Designing a minibinder for a clostridial DUF5082 protein

The site on this DUF5082 domain-containing protein from Clostridia mixes oily and charged chemistry. Methionines, leucines and aromatic rings lie along its helices among lysines, arginines and glutamates, so a binder has to cover nonpolar surface without stranding a charge away from water or a partner. All structures here, and all verdicts on whether a swap strengthens, weakens or maintains binding, are computed rather than measured.

Target sequence: MYEFARKGERLWNKKRKEEIRKSIIACDNDIVKLRSQAENLEEIIKNQKCTQKRFESECDKYEIKRQKKKIKLENMSCLIQNVKLVERYVGRMSDRVSGNCYNVNSNRLLNMMKQMDKEILNNENMLEEKYDMISSIMYKRQILKYELRRLG

Starting binder sequence: PPPSDDDDDTEEGRRRRNREYEQRYLGAAREAFGVVENGDEEDIYYEFSNMDVDEDDAEELRDYIRRTPLPPELRRMLRLMLRVLRRVLRERR

Predicted starting complex, target first:
């Protein structure tokens, strides 16, 4: 009877240690997978931020060029009078450069910038979630390692 | 098209998504401000091609250039407008 109890205890400890080892391996596999996903998100965010800076730069360059065209058209309007063709050209160009079509495009681009901000923030939040999950699994893994050492 | 979780994890899927992202935003910027990229000759040609212009317009502009003292830059602009106008009128024949 005492021998059976000792043998059963050894068998139980062997099975429990093997279960813990499998759980540690599962934690390691999950950590590797999550770190790969985090690296992927970091690359995506880097590209998004680079694209956003380029988008801002393009919008700034176009605004400078637009202002130059607007000033040129104003100068033509001031210095050239009573030439119907020039008046029509200036009117049509002024509408394209400063009119309703411009305002619609300007609002569209502003909204696209806001969308880029939102998309970047969403990906940054997802990245933080990946790091939180990694930390949680690392803590679980450490507890499992402690328990495994206790069973000796 | 439905979301593709499998494409999100592959190298080719990431490259495609990056290209689509860049094209969406940088392409839209260029389309929205296309008119400000054009030089004067392109702007004049486009506008005159969409206007009901005739030989009387060319005569009026030529006479104005001849009789009117103008800053050199503005004179060059009007001469360009006249040259482009004559081109548009020839093309309509």
């Amino acid at each position: 009877m005492y021998e059976f109890a000792r043998k059963g205890e050894r068998l139980w400890n062997k099975k429990r240690k093997e279960e813990i080892r499998k759980s540690i391996i599962a934690c390691d596999n999950d950590i590797v997978k999550l770190r790969s996903q985090a690296e992927n998100l970091e690359e995506i965010i880097k590209n998004q931020k680079c694209t956003q800076k380029r988008f801002e730069s393009e919008c700034d360059k176009y605004e400078i060029k637009r202002q130059k065209k607007k000033i040129k058209l104003e100068n033509m309007s001031c210095l050239i009078q009573n030439v119907k063709l020039v008046e029509r050209y200036v009117g049509r160009m002024s509408d394209r450069v400063s009119g309703n079509c411009y305002n619609v495009n300007s609002n569209r681009l502003l909204n696209m910038m806001k969308q880029m901000d939102k998309e970047i923030l969403n990906n940054e939040n997802m990245l933080e979630e990946k790091y939180d999950m990694i930390s949680s699994i690392m803590y679980k893994r450490q507890i499992l390692k402690y328990e495994l050492r206790r069973l000796g | 098209p439905p979301p593709s979780d499998d494409d999100d994890d592959t190298e080719e899927g990431r490259r495609r998504r990056n290209r689509e992202y860049e094209q969406r935003y940088l392409g839209a910027a260029r389309e929205a401000f296309g008119v400000v990229e054009n030089g004067d000759e392109e702007d004049i040609y486009y506008e005159f091609s969409n206007m009901d212009v005739d030989e009387d317009d060319a005569e009026e502009l030529r006479d104005y250039i001849r009789r009117t003292p103008l800053p050199p830059e503005l004179r060059r602009m009007l001469r360009l407008m006249l040259r482009v106008l004559r081109r548009v009128l020839r093309e309509r024949r």

The binder has 93 residues. Its helix 1 runs past target Thr51, Phe55, Tyr62 and Met112, helix 2 faces target Tyr89, Arg92 and Arg96, and helices 3 and 4 meet the region around the target's Ile80 to Val83 loop. Every swap is made in the binder, and each variant is built on and compared with the reference, the best design so far.

Swapping arginine 14 to tryptophan, glutamate 22 to glutamine, alanine 28 to threonine and valine 36 to tryptophan yields a binder predicted to grip the target about as firmly as the starting reference. All lie in helix 1. Trp14 touches target Glu43 but cannot keep the salt bridge, while Gln22 and Thr28 retain their partners. Trp36 leaves target Lys65 and reaches target Arg96 and Val97, with no net benefit for the set.

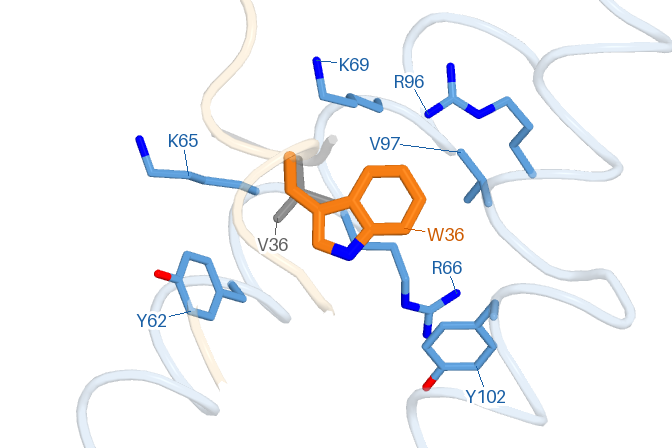
Binder valine 36 to tryptophan near target Tyr62, Lys69 and Arg96, with the old side chain gray, the new one orange and target residues blue. In every panel, a dashed line is a polar contact in that particular model; the discussion ignores those that don't recur across predictions.

For the variant with glutamate 47 to aspartate and leucine 74 to alanine, predicted binding strength shrinks sharply. In helix 2, Glu47 pairs with target Arg92 and Arg96 and lies against target Tyr89 and Met93. The shorter aspartate gives up that packing and the bridge to target Arg92. In helix 4, Ala74 no longer reaches target Met76. Lost reach is a plausible cause at either position.

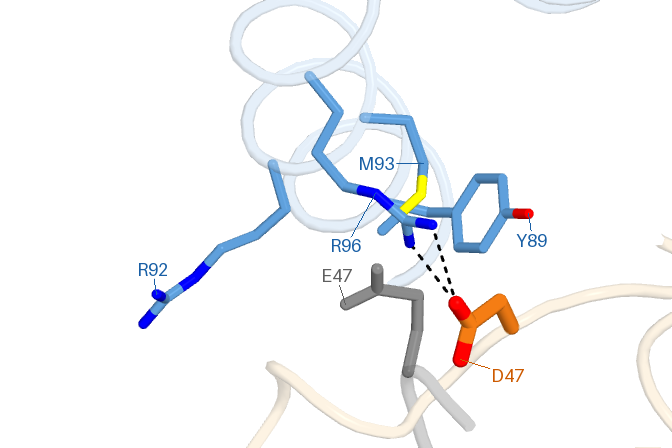
Binder glutamate 47 to aspartate, with target Tyr89, Arg92, Met93 and Arg96.

With phenylalanine 48 to tyrosine and asparagine 50 to glutamine, modelled binding is essentially unaffected. In helix 2, Tyr48 keeps target Leu85 but loses target Tyr89, and Gln50 only grazes target Arg92, as the asparagine does. A new salt bridge from binder Asp57 to target Lys84 may offset the loss.

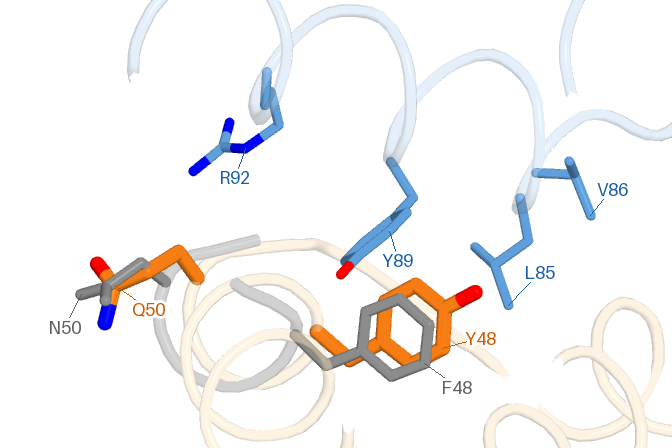
Binder phenylalanine 48 to tyrosine and asparagine 50 to glutamine, with target Leu85, Tyr89 and Arg92.

Swapping tyrosine 21 to lysine, glutamate 47 to methionine, leucine 74 to phenylalanine and methionine 77 to lysine yields a binder expected to hold less firmly than the reference. Lys21 forfeits the ring's contacts with target Gln48, Thr51 and Met116. Met47 still lies against the target's arginines but has no charge to pair with them. Phe74 trades target Ile80 for Asn75, and Lys77 loses target Tyr89. Any of these could contribute.

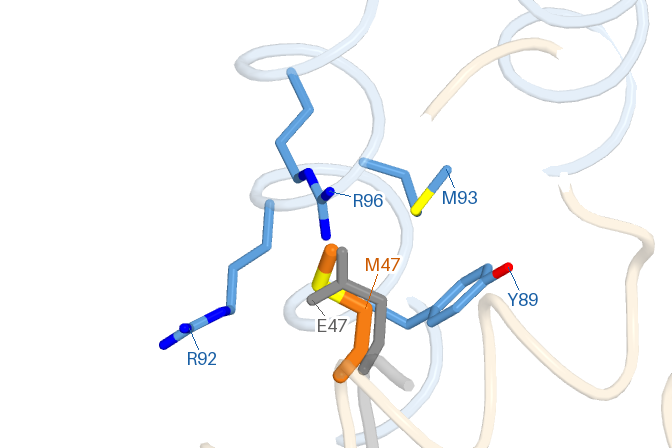
Binder glutamate 47 to methionine, with target Tyr89, Arg92, Met93 and Arg96.

For the variant with glutamate 31 to valine and glutamate 60 to serine, computed binding strength persists. Glu31 in helix 1 only brushes target Arg108, and Glu60 in helix 3 rests on target Val83. Neither replacement keeps a lasting contact, which suggests that these glutamates contribute little.

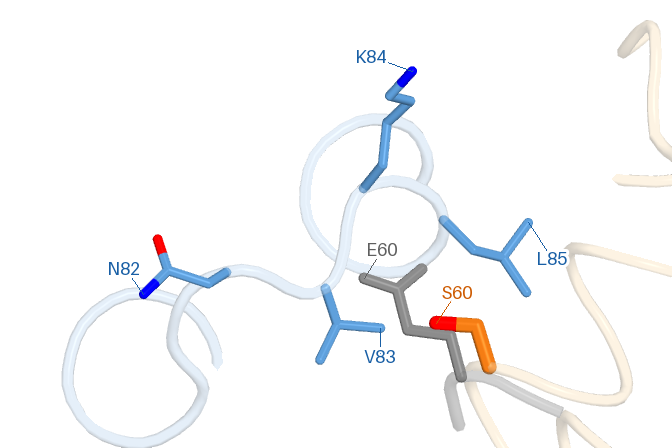
Binder glutamate 60 to serine, beside target Asn82, Val83, Lys84 and Leu85.

As for asparagine 50 to aspartate and aspartate 57 to tyrosine, predicted binding is about the same. Both positions start at the margin of the interface. Asp50 now forms a salt bridge with target Arg92, and Tyr57 in helix 3 lies across target Lys84, Leu85 and Arg88, hydrogen bonding to that arginine. The richer contacts do not explain the flat result.

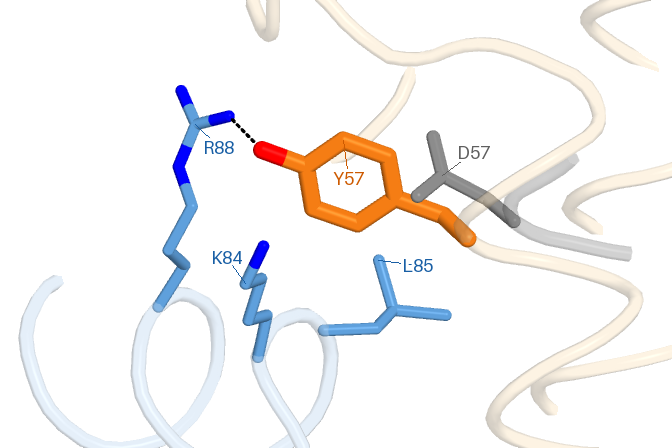
Binder aspartate 57 to tyrosine, with target Lys84, Leu85 and Arg88.

Swapping arginine 24 to glutamate and leucine 85 to methionine gives a modelled grip comparable to the reference's. The charge reversal in helix 1 removes a salt bridge to target Glu119, while binder Glu31 gains one with target Arg108. In helix 4, binder Met85 makes fuller contact with target Leu85. Gains and losses may cancel.

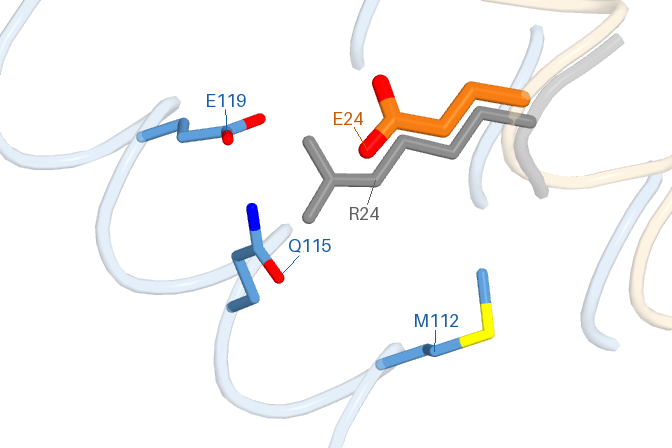
Binder arginine 24 to glutamate, with target Met112, Gln115 and Glu119.

When arginine 24 to glutamate comes with aspartate 9 to glutamine instead, predicted binding strength again holds. Loop position 9 loses its faint contact with target Asn40, and the same exchange of salt bridges occurs. The pairing of binder Arg24 with target Glu119 thus appears dispensable even without binder Met85.

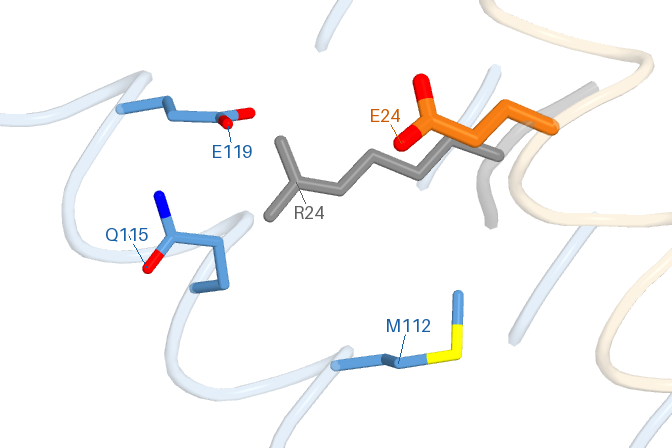
Target Met112, Gln115 and Glu119 around the binder's arginine 24 to glutamate swap.

With tyrosine 25 to isoleucine and phenylalanine 33 to tryptophan, computed binding is largely unaffected. In helix 1, Ile25 loses the hydrogen bond to target Glu119 but still covers target Phe55, Met112 and Met116. Trp33 keeps the old ring's partners and adds target Arg66. Nonpolar coverage may matter more at position 25 than the hydroxyl does.

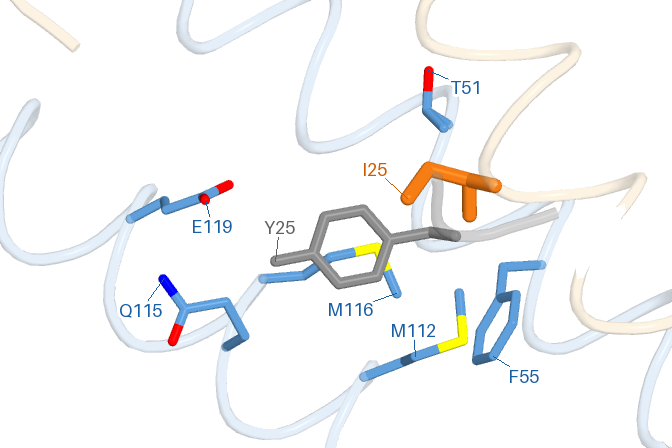
Binder tyrosine 25 to isoleucine, with target Phe55, Met112, Met116 and Glu119.

Swapping tyrosine 21 to phenylalanine and phenylalanine 33 to methionine yields a binder predicted to grip more firmly than the reference. Phe21 stays on target Gln48, Thr51 and Met116, and touches target Glu119 without the former hydrogen bond. Flexible Met33 keeps target Tyr62 but moves from target Tyr102 and Leu109 to Lys61 and Lys65. Shedding a hydroxyl that is costly to bury might help, as might an easier fit at 33, but the effects cannot be separated. Both swaps carry forward in the new reference.

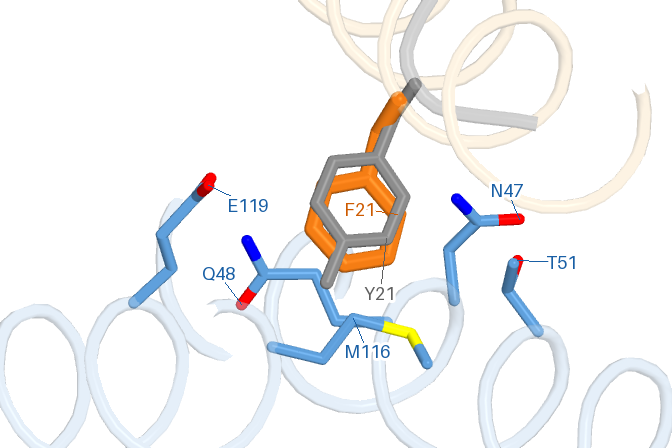
Binder tyrosine 21 to phenylalanine, with target Gln48, Thr51, Met116 and Glu119.

For the variant with phenylalanine 21 to leucine, alanine 32 to leucine, asparagine 38 to valine and glutamate 60 to tryptophan, expected binding strength shrinks. Leu21 falls short of target Met116 and Glu119, Leu32 trades target Tyr62 for Asn105, and Trp60 leaves target Val83. Loop residue Val38 preserves the backbone hydrogen bond to target Lys69. Losing the ring at 21 is a reasonable suspect, as in the Lys21 variant, though neither isolates it.

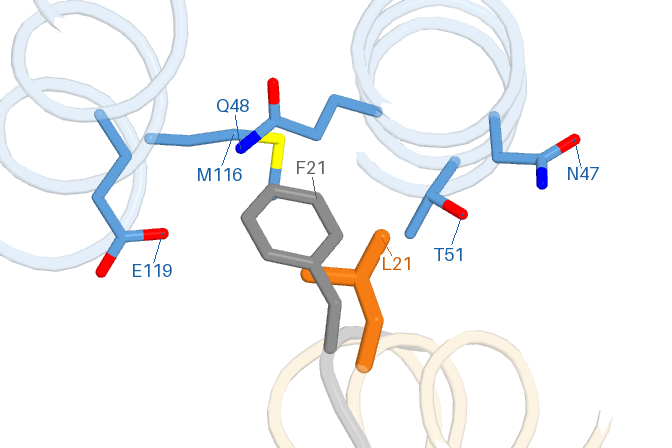
Binder phenylalanine 21 to leucine, with target Gln48, Thr51, Met116 and Glu119.

As for aspartate 5 to glutamate and isoleucine 44 to valine, modelled binding hardly changes. Neither acid at loop position 5 settles against the target. In helix 2, Val44 still meets target Tyr89, so the isoleucine's extra carbon seems unnecessary.

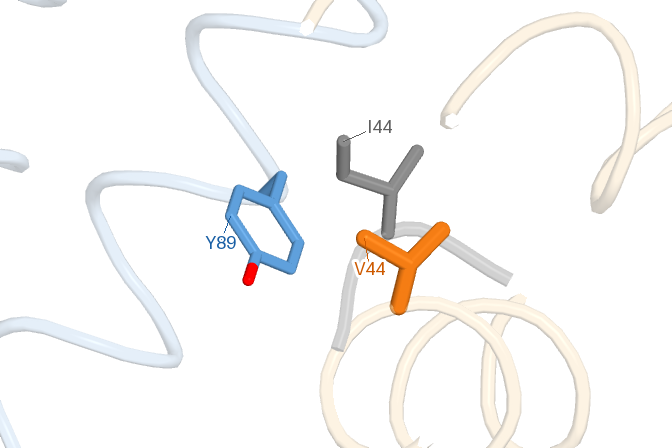
Binder isoleucine 44 to valine, beside target Tyr89.

Swapping valine 35 to alanine and tyrosine 64 to leucine yields a binder computed to hold about as firmly as the reference. Position 35 stays on the fringe near target Arg96. In helix 3, Leu64 covers target Ile80 and Val83 as the tyrosine does, suggesting that this nonpolar loop needs no aromatic partner.

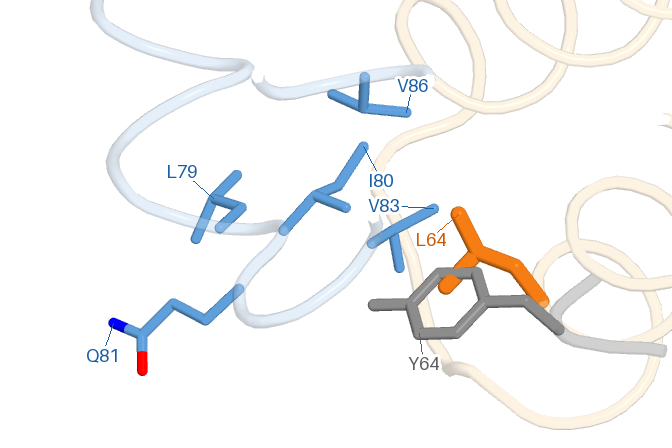
Binder tyrosine 64 to leucine, with target Leu79, Ile80 and Val83.

For the variant with arginine 14 to isoleucine, alanine 29 to glycine, alanine 32 to isoleucine and glutamate 37 to threonine, predicted binding strength grows. Ile14 keeps target Asn40 and Glu43 but loses target Ile44. Gly29 only skims target Phe55, where the alanine rests against it. Ile32 leaves target Tyr62 and spans target Asn105, Arg108 and Leu109, while Thr37 exchanges a salt bridge to target Lys65 for packing against that lysine and target Tyr62. Less bulk at 29 and more at 32 may seat helix 1 better, but no single swap can take the credit. All four enter the new reference.

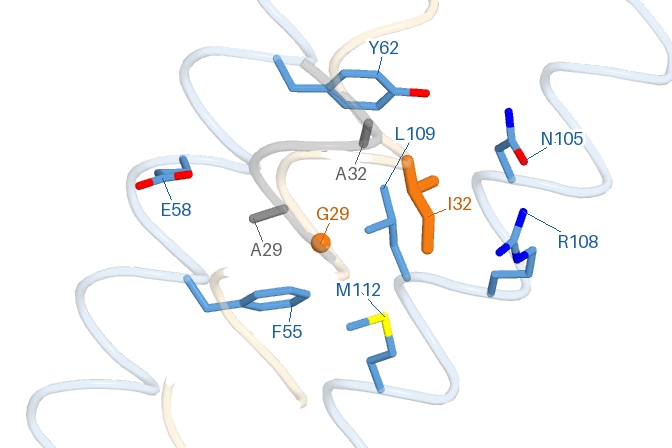
Binder alanine 32 to isoleucine and alanine 29 to glycine, with target Phe55, Asn105, Arg108 and Leu109.

With alanine 28 to leucine, glycine 29 to tryptophan, valine 36 to alanine and isoleucine 44 to tyrosine, modelled binding suffers badly. Leu28 settles on target Met112, Ala36 loses target Arg66, and Tyr44 stays on target Tyr89. Trp29 spreads over target Phe55, Glu58, Cys59, Tyr62 and Leu109, while binder Ile32 loses target Leu109 and binder Arg30 loses its salt bridge to target Glu58. The large ring may displace its neighbours, although the other swaps could share the blame.

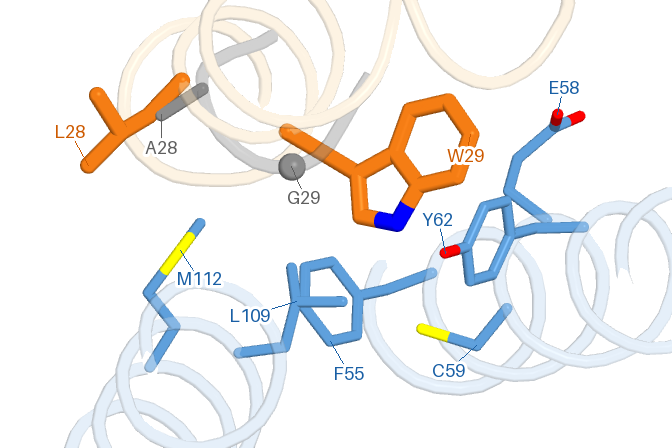
Binder glycine 29 to tryptophan and alanine 28 to leucine, with target Phe55, Tyr62, Leu109 and Met112.

Swapping aspartate 8 to leucine and asparagine 18 to leucine gives a predicted grip much like the reference's. Loop position 8 goes from grazing target Asn40 to lying on target Gln37 and Leu41. In helix 1, Leu18 touches target Ile44 and Asn47 but loses the hydrogen bond to the latter. The cost of ordering a loop may absorb any gain.

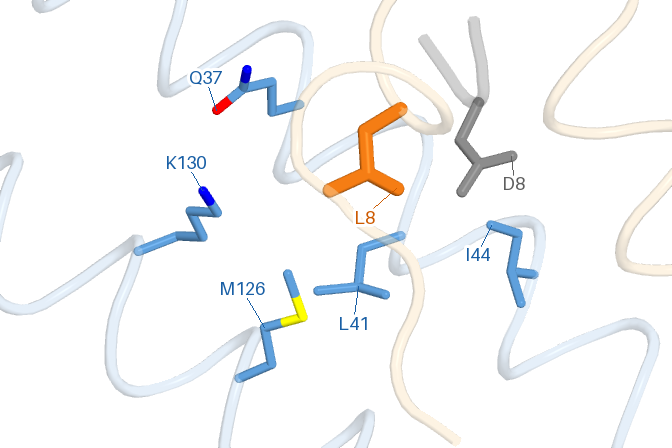
Binder aspartate 8 to leucine, with target Gln37, Leu41 and Ile44.

For the variant with aspartate 8 to glutamate, tyrosine 25 to phenylalanine, valine 53 to isoleucine and glutamate 60 to leucine, computed binding strength persists. Loop positions 8 and 53 remain marginal, and Leu60 lets go of target Val83. Phe25 loses target Glu119 but keeps target Met112, Gln115 and Met116, again suggesting that the hydroxyl is optional.

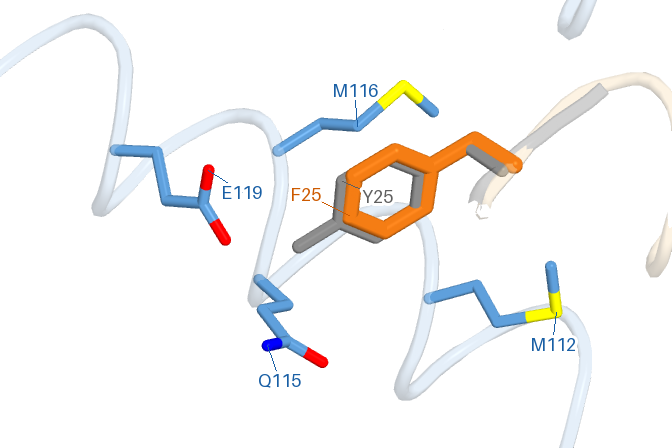
Binder tyrosine 25 to phenylalanine, with target Met112, Gln115, Met116 and Glu119.

As for aspartate 40 to histidine and leucine 61 to lysine, predicted binding suffers greatly. In helix 2, His40 touches target Lys72 and hydrogen bonds to target Lys69, but the aspartate's salt bridge to target Lys72 is gone. In helix 3, Lys61 brings a charged side chain against target Leu85, which the leucine only brushes. Either the lost ion pair or a charge in oily surroundings could be responsible.

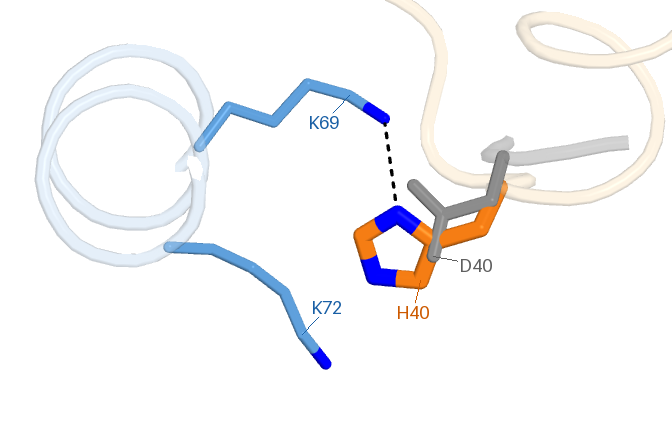
Binder aspartate 40 to histidine, with target Lys69 and Lys72.

The best design overall carries arginine 14 to isoleucine, tyrosine 21 to phenylalanine, alanine 29 to glycine, alanine 32 to isoleucine, phenylalanine 33 to methionine and glutamate 37 to threonine, all in helix 1. It is predicted to bind better than the start, and its interface is modelled with confidence.

Final binder sequence: PPPSDDDDDTEEGIRRRNREFEQRYLGAGREIMGVVTNGDEEDIYYEFSNMDVDEDDAEELRDYIRRTPLPPELRRMLRLMLRVLRRVLRERR

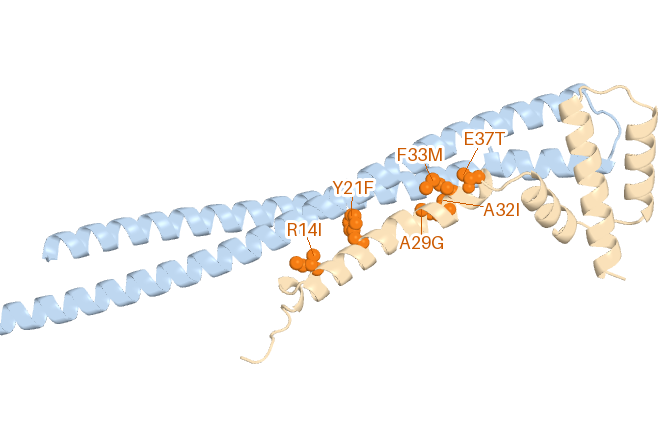
The whole final complex, with the target pale blue, the binder pale orange and side chains that differ from the start as orange spheres.

The predictions favor a largely nonpolar face on binder helix 1, though grouped swaps make each positional preference an inference. That face has an aromatic ring at 21 reaching target Met116, a sizeable hydrophobic residue at 25 over target Met112 and Met116, a very small residue at 29, and isoleucine at 32 and methionine at 33 around target Leu109. On helix 2 they favor acids facing the target's basic residues: aspartate at 40 for target Lys72, and glutamate at 47, long enough to pair with both target Arg92 and Arg96. Hydrophobic side chains at binder 44, 48, 64, 74 and 77 cover the target from Met76 to Tyr89.

The predictions disfavor variants that remove the ring at binder 21, crowd 29, replace the acids at 40 or 47, trim 74, or put lysine at 61 or 77. Extra contacts at the margins, as at binder 8, 50 and 57, bring no clear gain in predicted binding.